The target is PurQ from Thermoproteota, a subunit of the purine biosynthesis enzyme phosphoribosylformylglycinamidine synthase. Its site combines helices, strands and loops, with nonpolar side chains and accessible backbone lying among charged residues. The binder is a nanobody. All structures and outcomes here are computed rather than measured, so real binding may differ.

Target sequence: MPRVAVLRFPGTNCDQETAYMLREVARAEARVVWHTEYRWRDWDATVIPGGFSYGDYGRAGLLASWSPAAGQLREAAENGVPLLGVCNGFQVLVEAGVLPGALLPNENGRFVARWLRVRVHKPRGPWLLHVEDSAVLDMPVAHAEGRYYHPEPGRLLQSRPWLEYLENPNGSIANVAGLASEDGSVLGLMPHPERAASPLQAPRGCRPGGRPLFTSIGEALRRGW

Starting nanobody: EVQLQASGGGLVQAGGSLRLSCAASRSILLFPFMGWYRQAPGKQRELVASISFAGFKYYPDSVKGRFAISRDNAENTVYLQMNSLKPEDTAVYYCNTLALSGQEFWGQGTQVTVSS

Predicted starting complex, target first:
């Protein structure tokens, strides 16, 4: 059975939902791991769930960059181990130097909480195995941060999988909702796939757009990713 | 409230090198990005190098392999090493930062002139 670490930092609050969907949908042995105890070699994949909103106690990603987990995550990524960063976890991946760019406060500083649609470009790798190119996924966002910035987004996005907001909620450059490493082994995104992995979570007229990420990682790990 | 001071410009022969410096009035560890832009007369300002907080560096194709950005966290300074300079590199060079708020700060420009 694949073993998946679910990292916990101070203020993480989505770790139990994430672990549950990894167990139920991905059929993985998921365990919550405190960030100072995390050792990447013990796990087949790692998920960094969301927590603090940006701006409450400073940036969660900046705080996490001083943790020993940042070094572990960099080594895991360098060795092709699947990593997923959701919301503040995406911030952690950026601030740890695993993914490029920055995540800034939403335009106008407003909290955004709703289901929205993202289009997946150039899907590949263990998180997007079951996602076809140009697929549109419904997932919820619930954050005051998450405005992606990169000084040259066009060139950056040509070489990697990425997720595009169809209705940009926050001013992210190039409508970026999520970004992967070039081989797709690392994926960071602002929408919450763990809140969209079951039909019972989805509002009327929406499908659970997070579910394919969990089915994808489960299959990829069983095949030996 | 962030002040950036760019220096190191000047006149150089084609094929030569220059090193630009950008000293910040605050710790550069507070900035998700720092970068160098240039503007030639009659042209739009263009990015020539950037470095993220985490150390990711970016260069457009026009300067890739010839320019190198670096930083010194202890001195709160970002550098641009420009090698194999061409007359087309003649411009005013500006450093900038992106603050955590998303606000950009710009230094005063430094003139680089490359003669043929």
């Amino acid at each position: 059975m694949p073993r998946v670490a679910v990292l916990r930092f101070p203020g993480t609050n989505c770790d139990q939902e994430t672990a549950y969907m990894l167990r139920e949908v991905a059929r993985a042995e998921a365990r919550v791991v405190w960030h100072t105890e995390y050792r990447w070699r013990d796990w087949d994949a790692t998920v960094i769930p969301g927590g603090f909103s940006y701006g409450d106690y400073g940036r969660a990603g900046l705080l996490a960059s001083w943790s020993p987990a940042a070094g572990q995550l960099r080594e895991a990524a360098e060795n092709g181990v699947p990593l997923l960063g959701v919301c503040n976890g995406f911030q952690v991946l950026v601030e740890a130097g695993v993914l490029p760019g920055a995540l800034l406060p939403n335009e106008n500083g407003r909290f955004v909480a709703r289901w929205l649609r993202v289009r997946v470009h150039k899907p590949r790798g263990p998180w997007l195995l079951h996602v076809e190119d140009s697929a549109v996924l419904d997932m919820p966002v619930a954050h005051a941060e998450g405005r992606y910035y990169h000084p040259e987004p066009g060139r950056l996005l040509q070489s990697r999988p990425w997720l595009e907001y169809l209705e940009n909620p926050n001013g992210s450059i190039a409508n970026v909702a999520g970004l992967a490493s070039e081989d797709g082994s690392v994926l960071g995104l602002m929408p919450h796939p763990e809140r969209a992995a079951s039909p019972l979570q989805a509002p009327r007229g929406c499908r659970p757009g997070g579910r394919p990420l969990f089915t994808s990682i489960g299959e990829a790990l069983r095949r030996g990713w | 409230e962030v002040q950036l001071q760019a220096s190191g410009g000047g006149l150089v022969q084609a094929g030569g090198s220059l090193r630009l410096s950008c000293a910040a009035s605050r710790s550069i560890l507070l900035f998700p990005f720092m970068g160098w832009y240039r503007q030639a007369p009659g042209k739009q300002r263009e990015l020539v190098a950037s470095i993220s907080f985490a150390g990711f560096k970016y260069y457009p194709d026009s300067v890739k392999g010839r320019f190198a950005i670096s930083r010194d966290n202890a001195e709160n300074t970002v550098y641009l090493q420009m090698n194999s300079l061409k007359p087309e590199d003649t411009a005013v060079y500006y450093c900038n930062t992106l603050a955590l708020s998303g606000q950009e700060f710009w230094g005063q420009g430094t003139q680089v002139t490359v003669s043929s």

Residues are numbered sequentially along each chain, not by an antibody scheme. Each round changes the working design, meaning the best nanobody so far, and is judged against it.

Round 1. Statement: F56G in CDR2 would impair recognition of the target. True?

Result: True, recognition is predicted to suffer, and F56 stays. Its ring rests against target loop residues G97, L99 and P100, whereas the glycine variant cannot be placed reliably. Removing the side chain probably costs useful nonpolar contact.

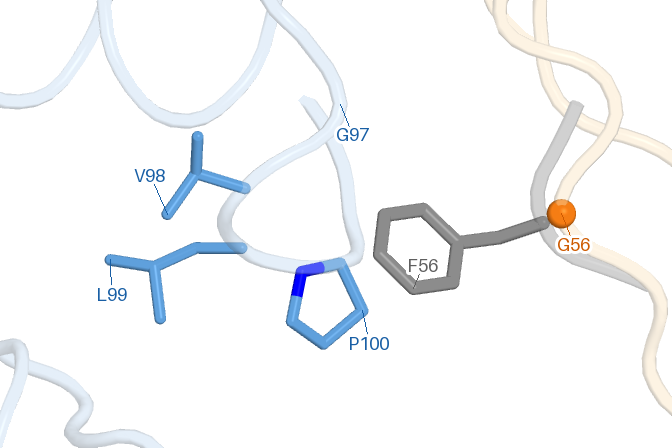
F56G laid onto the earlier pose near target G97, L99 and P100, with the old side chain gray, the new residue orange and target residues blue. The close-ups each come from a single predicted structure, whose polar contacts are dashed; only those that persist from model to model count as bonds in the text.

Round 2. How would you rate S50N in CDR2 with L100T in CDR3?

Result: Most likely neutral for predicted binding, so neither is kept. N50 lies against target P151, which serine only grazes. T100 gives up leucine's contact with target R59 and just brushes L104 and P105. A gain may offset a loss, or both may matter little.

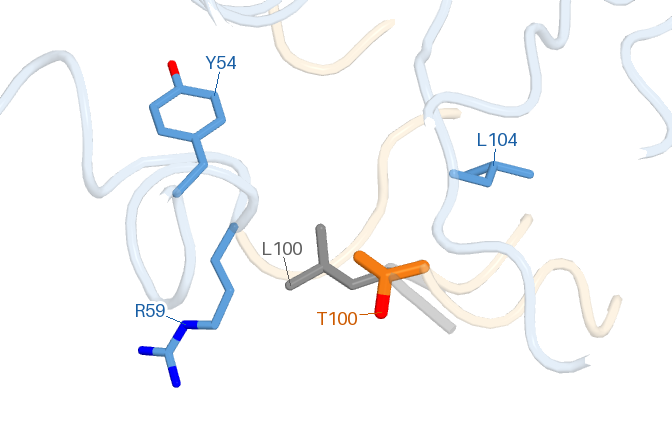
L100T beside target Y54, R59 and L104.

Round 3. Do A54I in CDR2 and E104R in CDR3 tend to improve or spoil binding?

Result: They tend to spoil predicted binding and are dropped. Beforehand, A54 lightly touches the target stretch V94 to G97, and E104 grazes target Y149. The variant has no dependable placement, so the effects of added bulk and reversed charge cannot be separated.

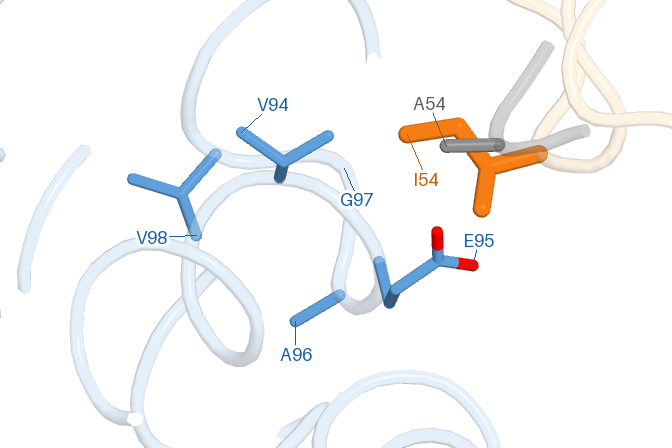
A54I laid onto the earlier pose beside target V94 to G97.

Round 4. Statement: S50Q would impair recognition. True?

Result: True, modelled recognition is impaired, and S50 remains. Serine sits just within reach of target P151, while glutamine leaves the binding arrangement uncertain. Since asparagine is tolerated in round 2, glutamine's extra carbon may exceed the available room.

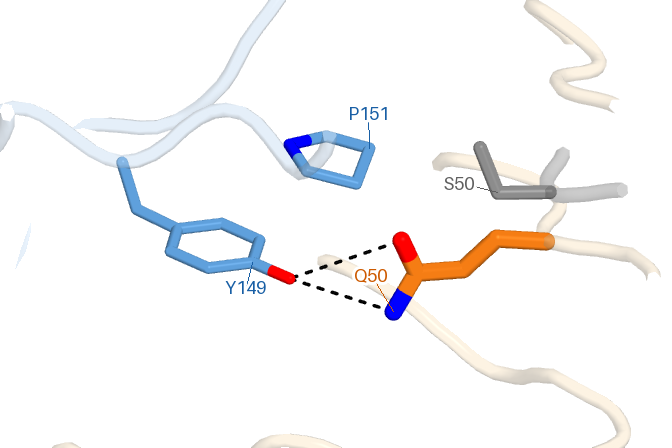
S50Q near target Y149 and P151.

Round 5. How does A54G rate as a change to binding?

Result: Beneficial, the prediction suggests, and G54 enters the working design. Both residues only skim target V94 to G97, so local contacts do not explain the gain. Glycine may let CDR2 settle more comfortably. Elsewhere, binder framework residue K64 is no longer near target R155, which could ease repulsion between positive charges.

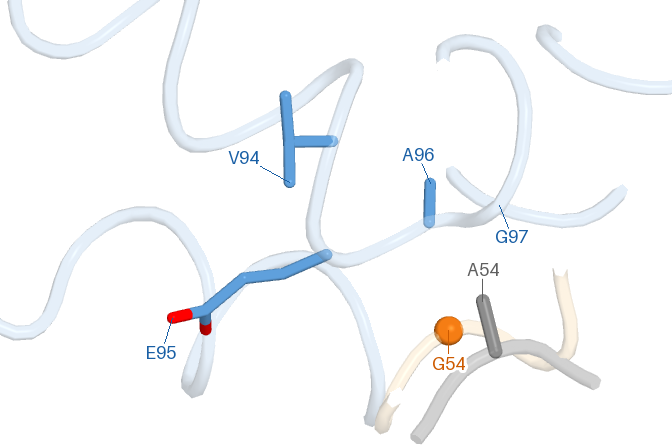
A54G alongside target V94, E95, A96 and G97.

Round 6. Could you say whether P32L in CDR1 improves or spoils binding?

Result: It seems to do neither in the prediction, and is not adopted. Leucine retains proline's contact with target L104 and adds A102 on the same strand. However, a backbone hydrogen bond between binder S101 and target R147 disappears, perhaps cancelling the benefit.

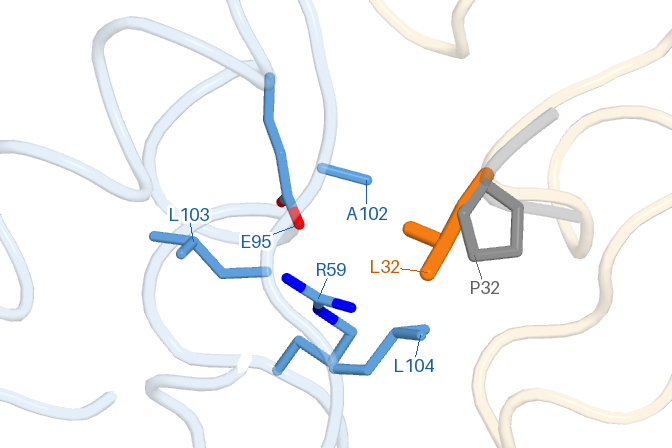
P32L near target R59, A102 and L104.

Round 7. Statement: Y58E in CDR2 would impair recognition. True?

Result: Not true; recognition is predicted to improve, and E58 is kept. Tyrosine lies against target H150 and E152. Glutamate leaves E152 but stays against H150 and forms a hydrogen bond with it. A carboxylate is a good acceptor for histidine's ring NH, which plausibly outweighs the lost aromatic surface.

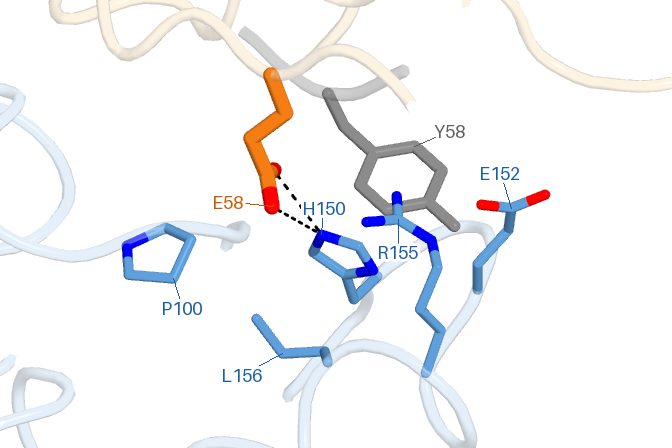
Y58E with target H150, E152 and R155.

Round 8. What rating would you give F53L in CDR2?

Result: Most likely neutral for computed binding, so F53 stays. The ring presses against target E95, which the smaller leucine hardly reaches. That contact apparently contributes little, perhaps because an acidic residue is a modest partner for a nonpolar ring.

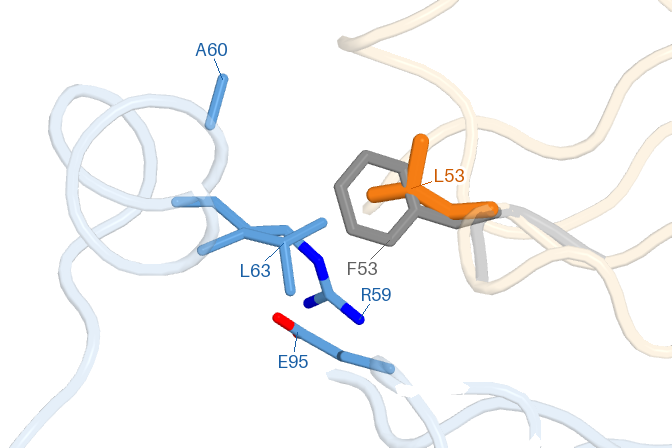
F53L near target R59, L63 and E95.

Round 9. Taken together, do G54T, E58I and L100D improve or spoil binding?

Result: They spoil predicted binding severely, and all are discarded. In the working design, G54 skims target V94 to G97, E58 hydrogen-bonds to target H150, and L100 now rests on target P105. No trustworthy arrangement emerges for the variant. Threonine may crowd the target, isoleucine cannot make glutamate's hydrogen bond, and aspartate puts charge into a nonpolar contact, but none is tested alone.

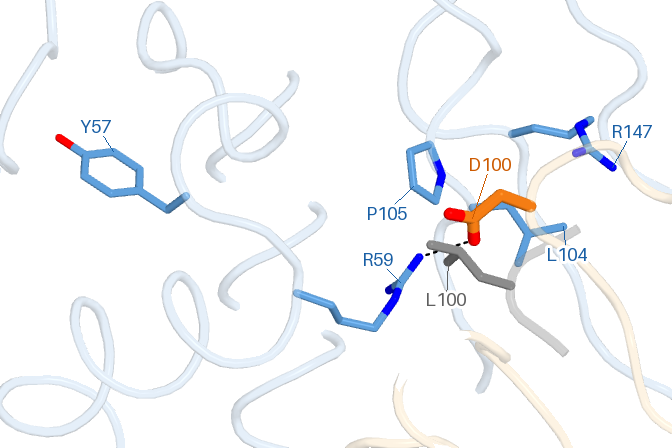
L100D among target R59, L104, P105 and R147.

Round 10. Statement: L100I would impair recognition. True?

Result: Not true; predicted recognition stays steady, and L100 is retained. Both side chains sit against target P105. They share size and nonpolar character, and this contact seems indifferent to where the chain branches.

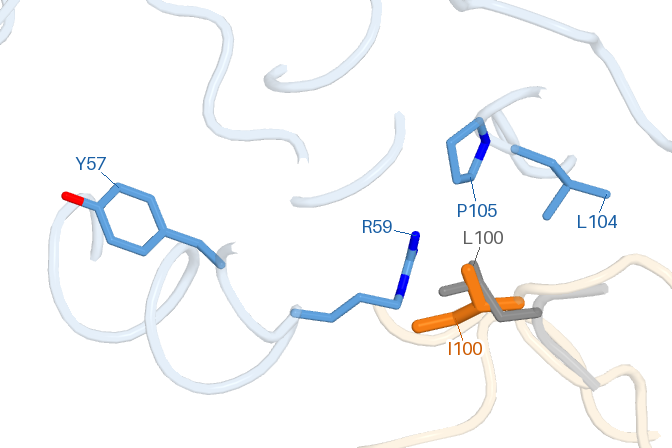
L100I beside target Y57, R59, L104 and P105.

Round 11. How would you rate S52N in CDR2 with E104I in CDR3?

Result: Highly beneficial for predicted binding, and both are carried forward. S52 only grazes target V94 and G101, whereas N52 hydrogen-bonds to the backbone of V94, L99 and G101. The longer amide, with both donor and acceptor groups, appears well matched to this stretch. I104 replaces glutamate's hydrogen bond to target Y149 with nonpolar packing against it.

Meanwhile, binder P32 shifts from target L104 to A102, and binder L100 leaves target P105. The new backbone bonds are an attractive explanation, but either change could supply the gain.

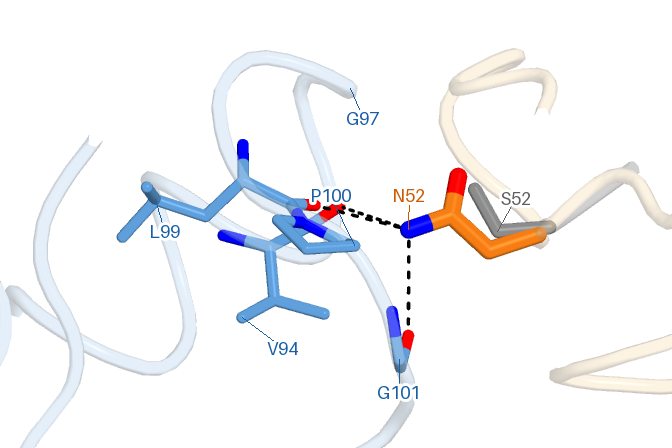
S52N with target V94, L99, P100 and G101.

Round 12. Would P32H with N52Q tend to improve or spoil binding?

Result: The pair is expected to spoil it and is set aside. Q52 keeps asparagine's backbone partners and adds contact with target P100. H32 stays on target A102, reaches L104 and hydrogen-bonds to R59, while binder F33 also gains target A102. The backbone hydrogen bond between binder S101 and target R147 is lost. These contacts do not clearly explain the decline, and a busier interface need not be a better one.

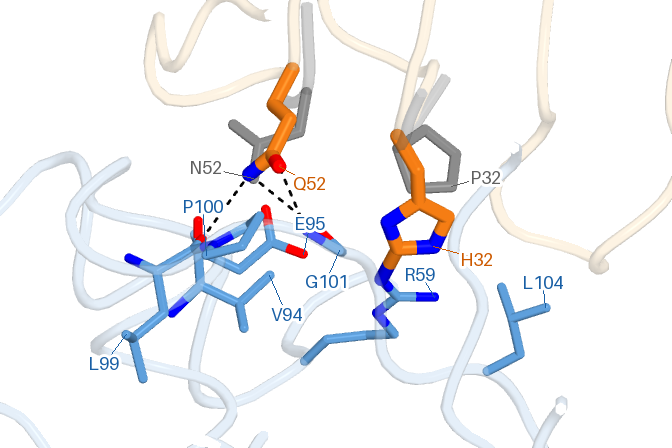
N52Q and P32H near target R59, V94, L99, G101 and L104.

Round 13. Statement: Y59W in CDR2 with L98R in CDR3 would impair recognition. True?

Result: True, predicted recognition is greatly impaired, and neither is kept. Y59 has no stable target contact, and W59 merely brushes target R155. R98 lies against target L104 and Y149 as leucine does, but binder I104 loses its contact with Y149. Placing a charge on this largely nonpolar patch is a plausible cause, although tryptophan may contribute.

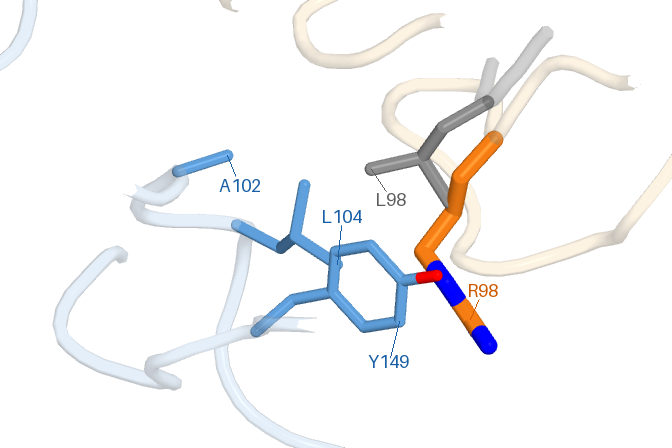
L98R beside target A102, L104 and Y149.

Round 14. How do I28S, P32L and F33I, all in CDR1, rate together?

Result: Beneficial for modelled binding, and all three join the working design. Neither residue at position 28 engages the target steadily, and L32 keeps proline's contact with target A102. I33 retains phenylalanine's contacts with target G101 and Y149, exchanging P151 for A102. Binder F53 leaves target E95, and the backbone hydrogen bond between binder S101 and target R147 goes. CDR1 may fit the target strand better, but no single change can be credited; P32L alone is neutral in an earlier background.

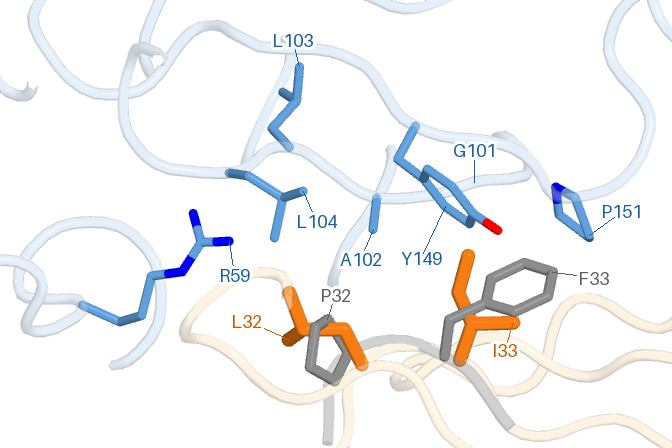
F33I and P32L with target G101, A102, Y149 and P151.

Round 15. Can you tell whether L32M with F53L improves or spoils binding?

Result: The pair seems to do neither to predicted binding, so the working design stands. Methionine covers target A102 much as leucine does. F53 now rests on target L62, while L53 only skims L62 and E95. As in round 8, the ring appears dispensable.

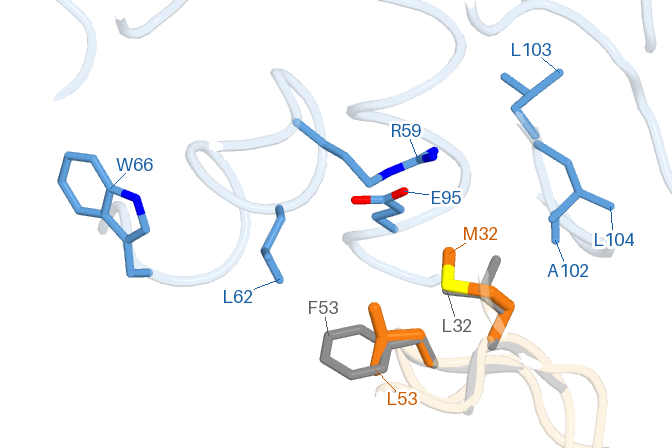
L32M and F53L near target L62, E95 and A102.

Round 16. Statement: F53M and F56G in CDR2, with S101D in CDR3, would impair recognition. True?

Result: True, recognition is predicted to fall sharply, and the changes are rejected. F56 spans target G97, V98, L99 and P100, but glycine keeps only a faint touch on G97. Position 53 moves from target L62 to R59, which binder L30 also meets, and D101 loses serine's slight contact with target R147. Losing the F56 ring probably matters, given round 1, though the other changes may deepen the drop.

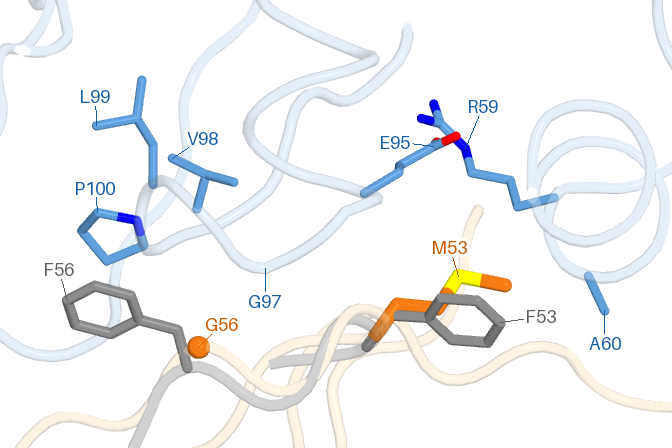
F53M and F56G with target R59, E95 and G97 to P100.

The best design overall comes from round 14 and is predicted to bind far better than the start, with a confidently modelled interface. It carries I28S, P32L, F33I, S52N, A54G, Y58E and E104I.

Final nanobody: EVQLQASGGGLVQAGGSLRLSCAASRSSLLFLIMGWYRQAPGKQRELVASINFGGFKEYPDSVKGRFAISRDNAENTVYLQMNSLKPEDTAVYYCNTLALSGQIFWGQGTQVTVSS

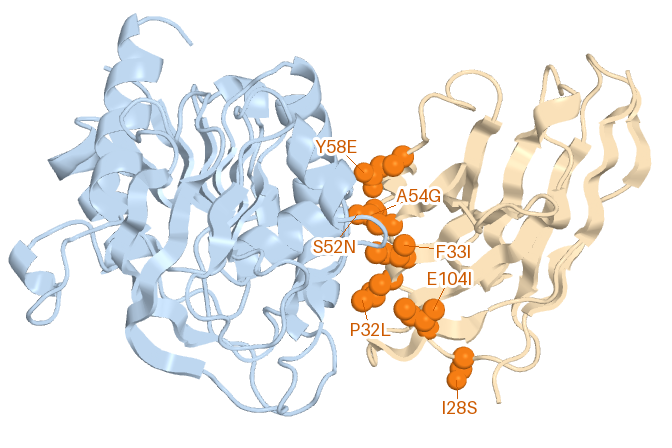
The final complex, with the target pale blue, the binder pale orange and side chains that differ from the start as orange spheres.

The predictions favor a CDR2 fitted closely to target V94 to G101: asparagine at 52 to bond with the backbone, glycine at 54, and phenylalanine at 56 to cover the loop. Glutamate at 58 supplies a polar partner for target H150. Elsewhere they favor nonpolar side chains, with binder L32 and I33 on target A102, binder I33, L98 and I104 around target Y149, and framework L47 against target P151 and E152. Binder positions 32, 53 and 100 tolerate similar nonpolar replacements.

The predictions argue against glycine at binder position 56 and glutamine at 50. With less certainty, because these changes come in combinations, they also discourage larger residues at 54 and arginine at 98 or 104.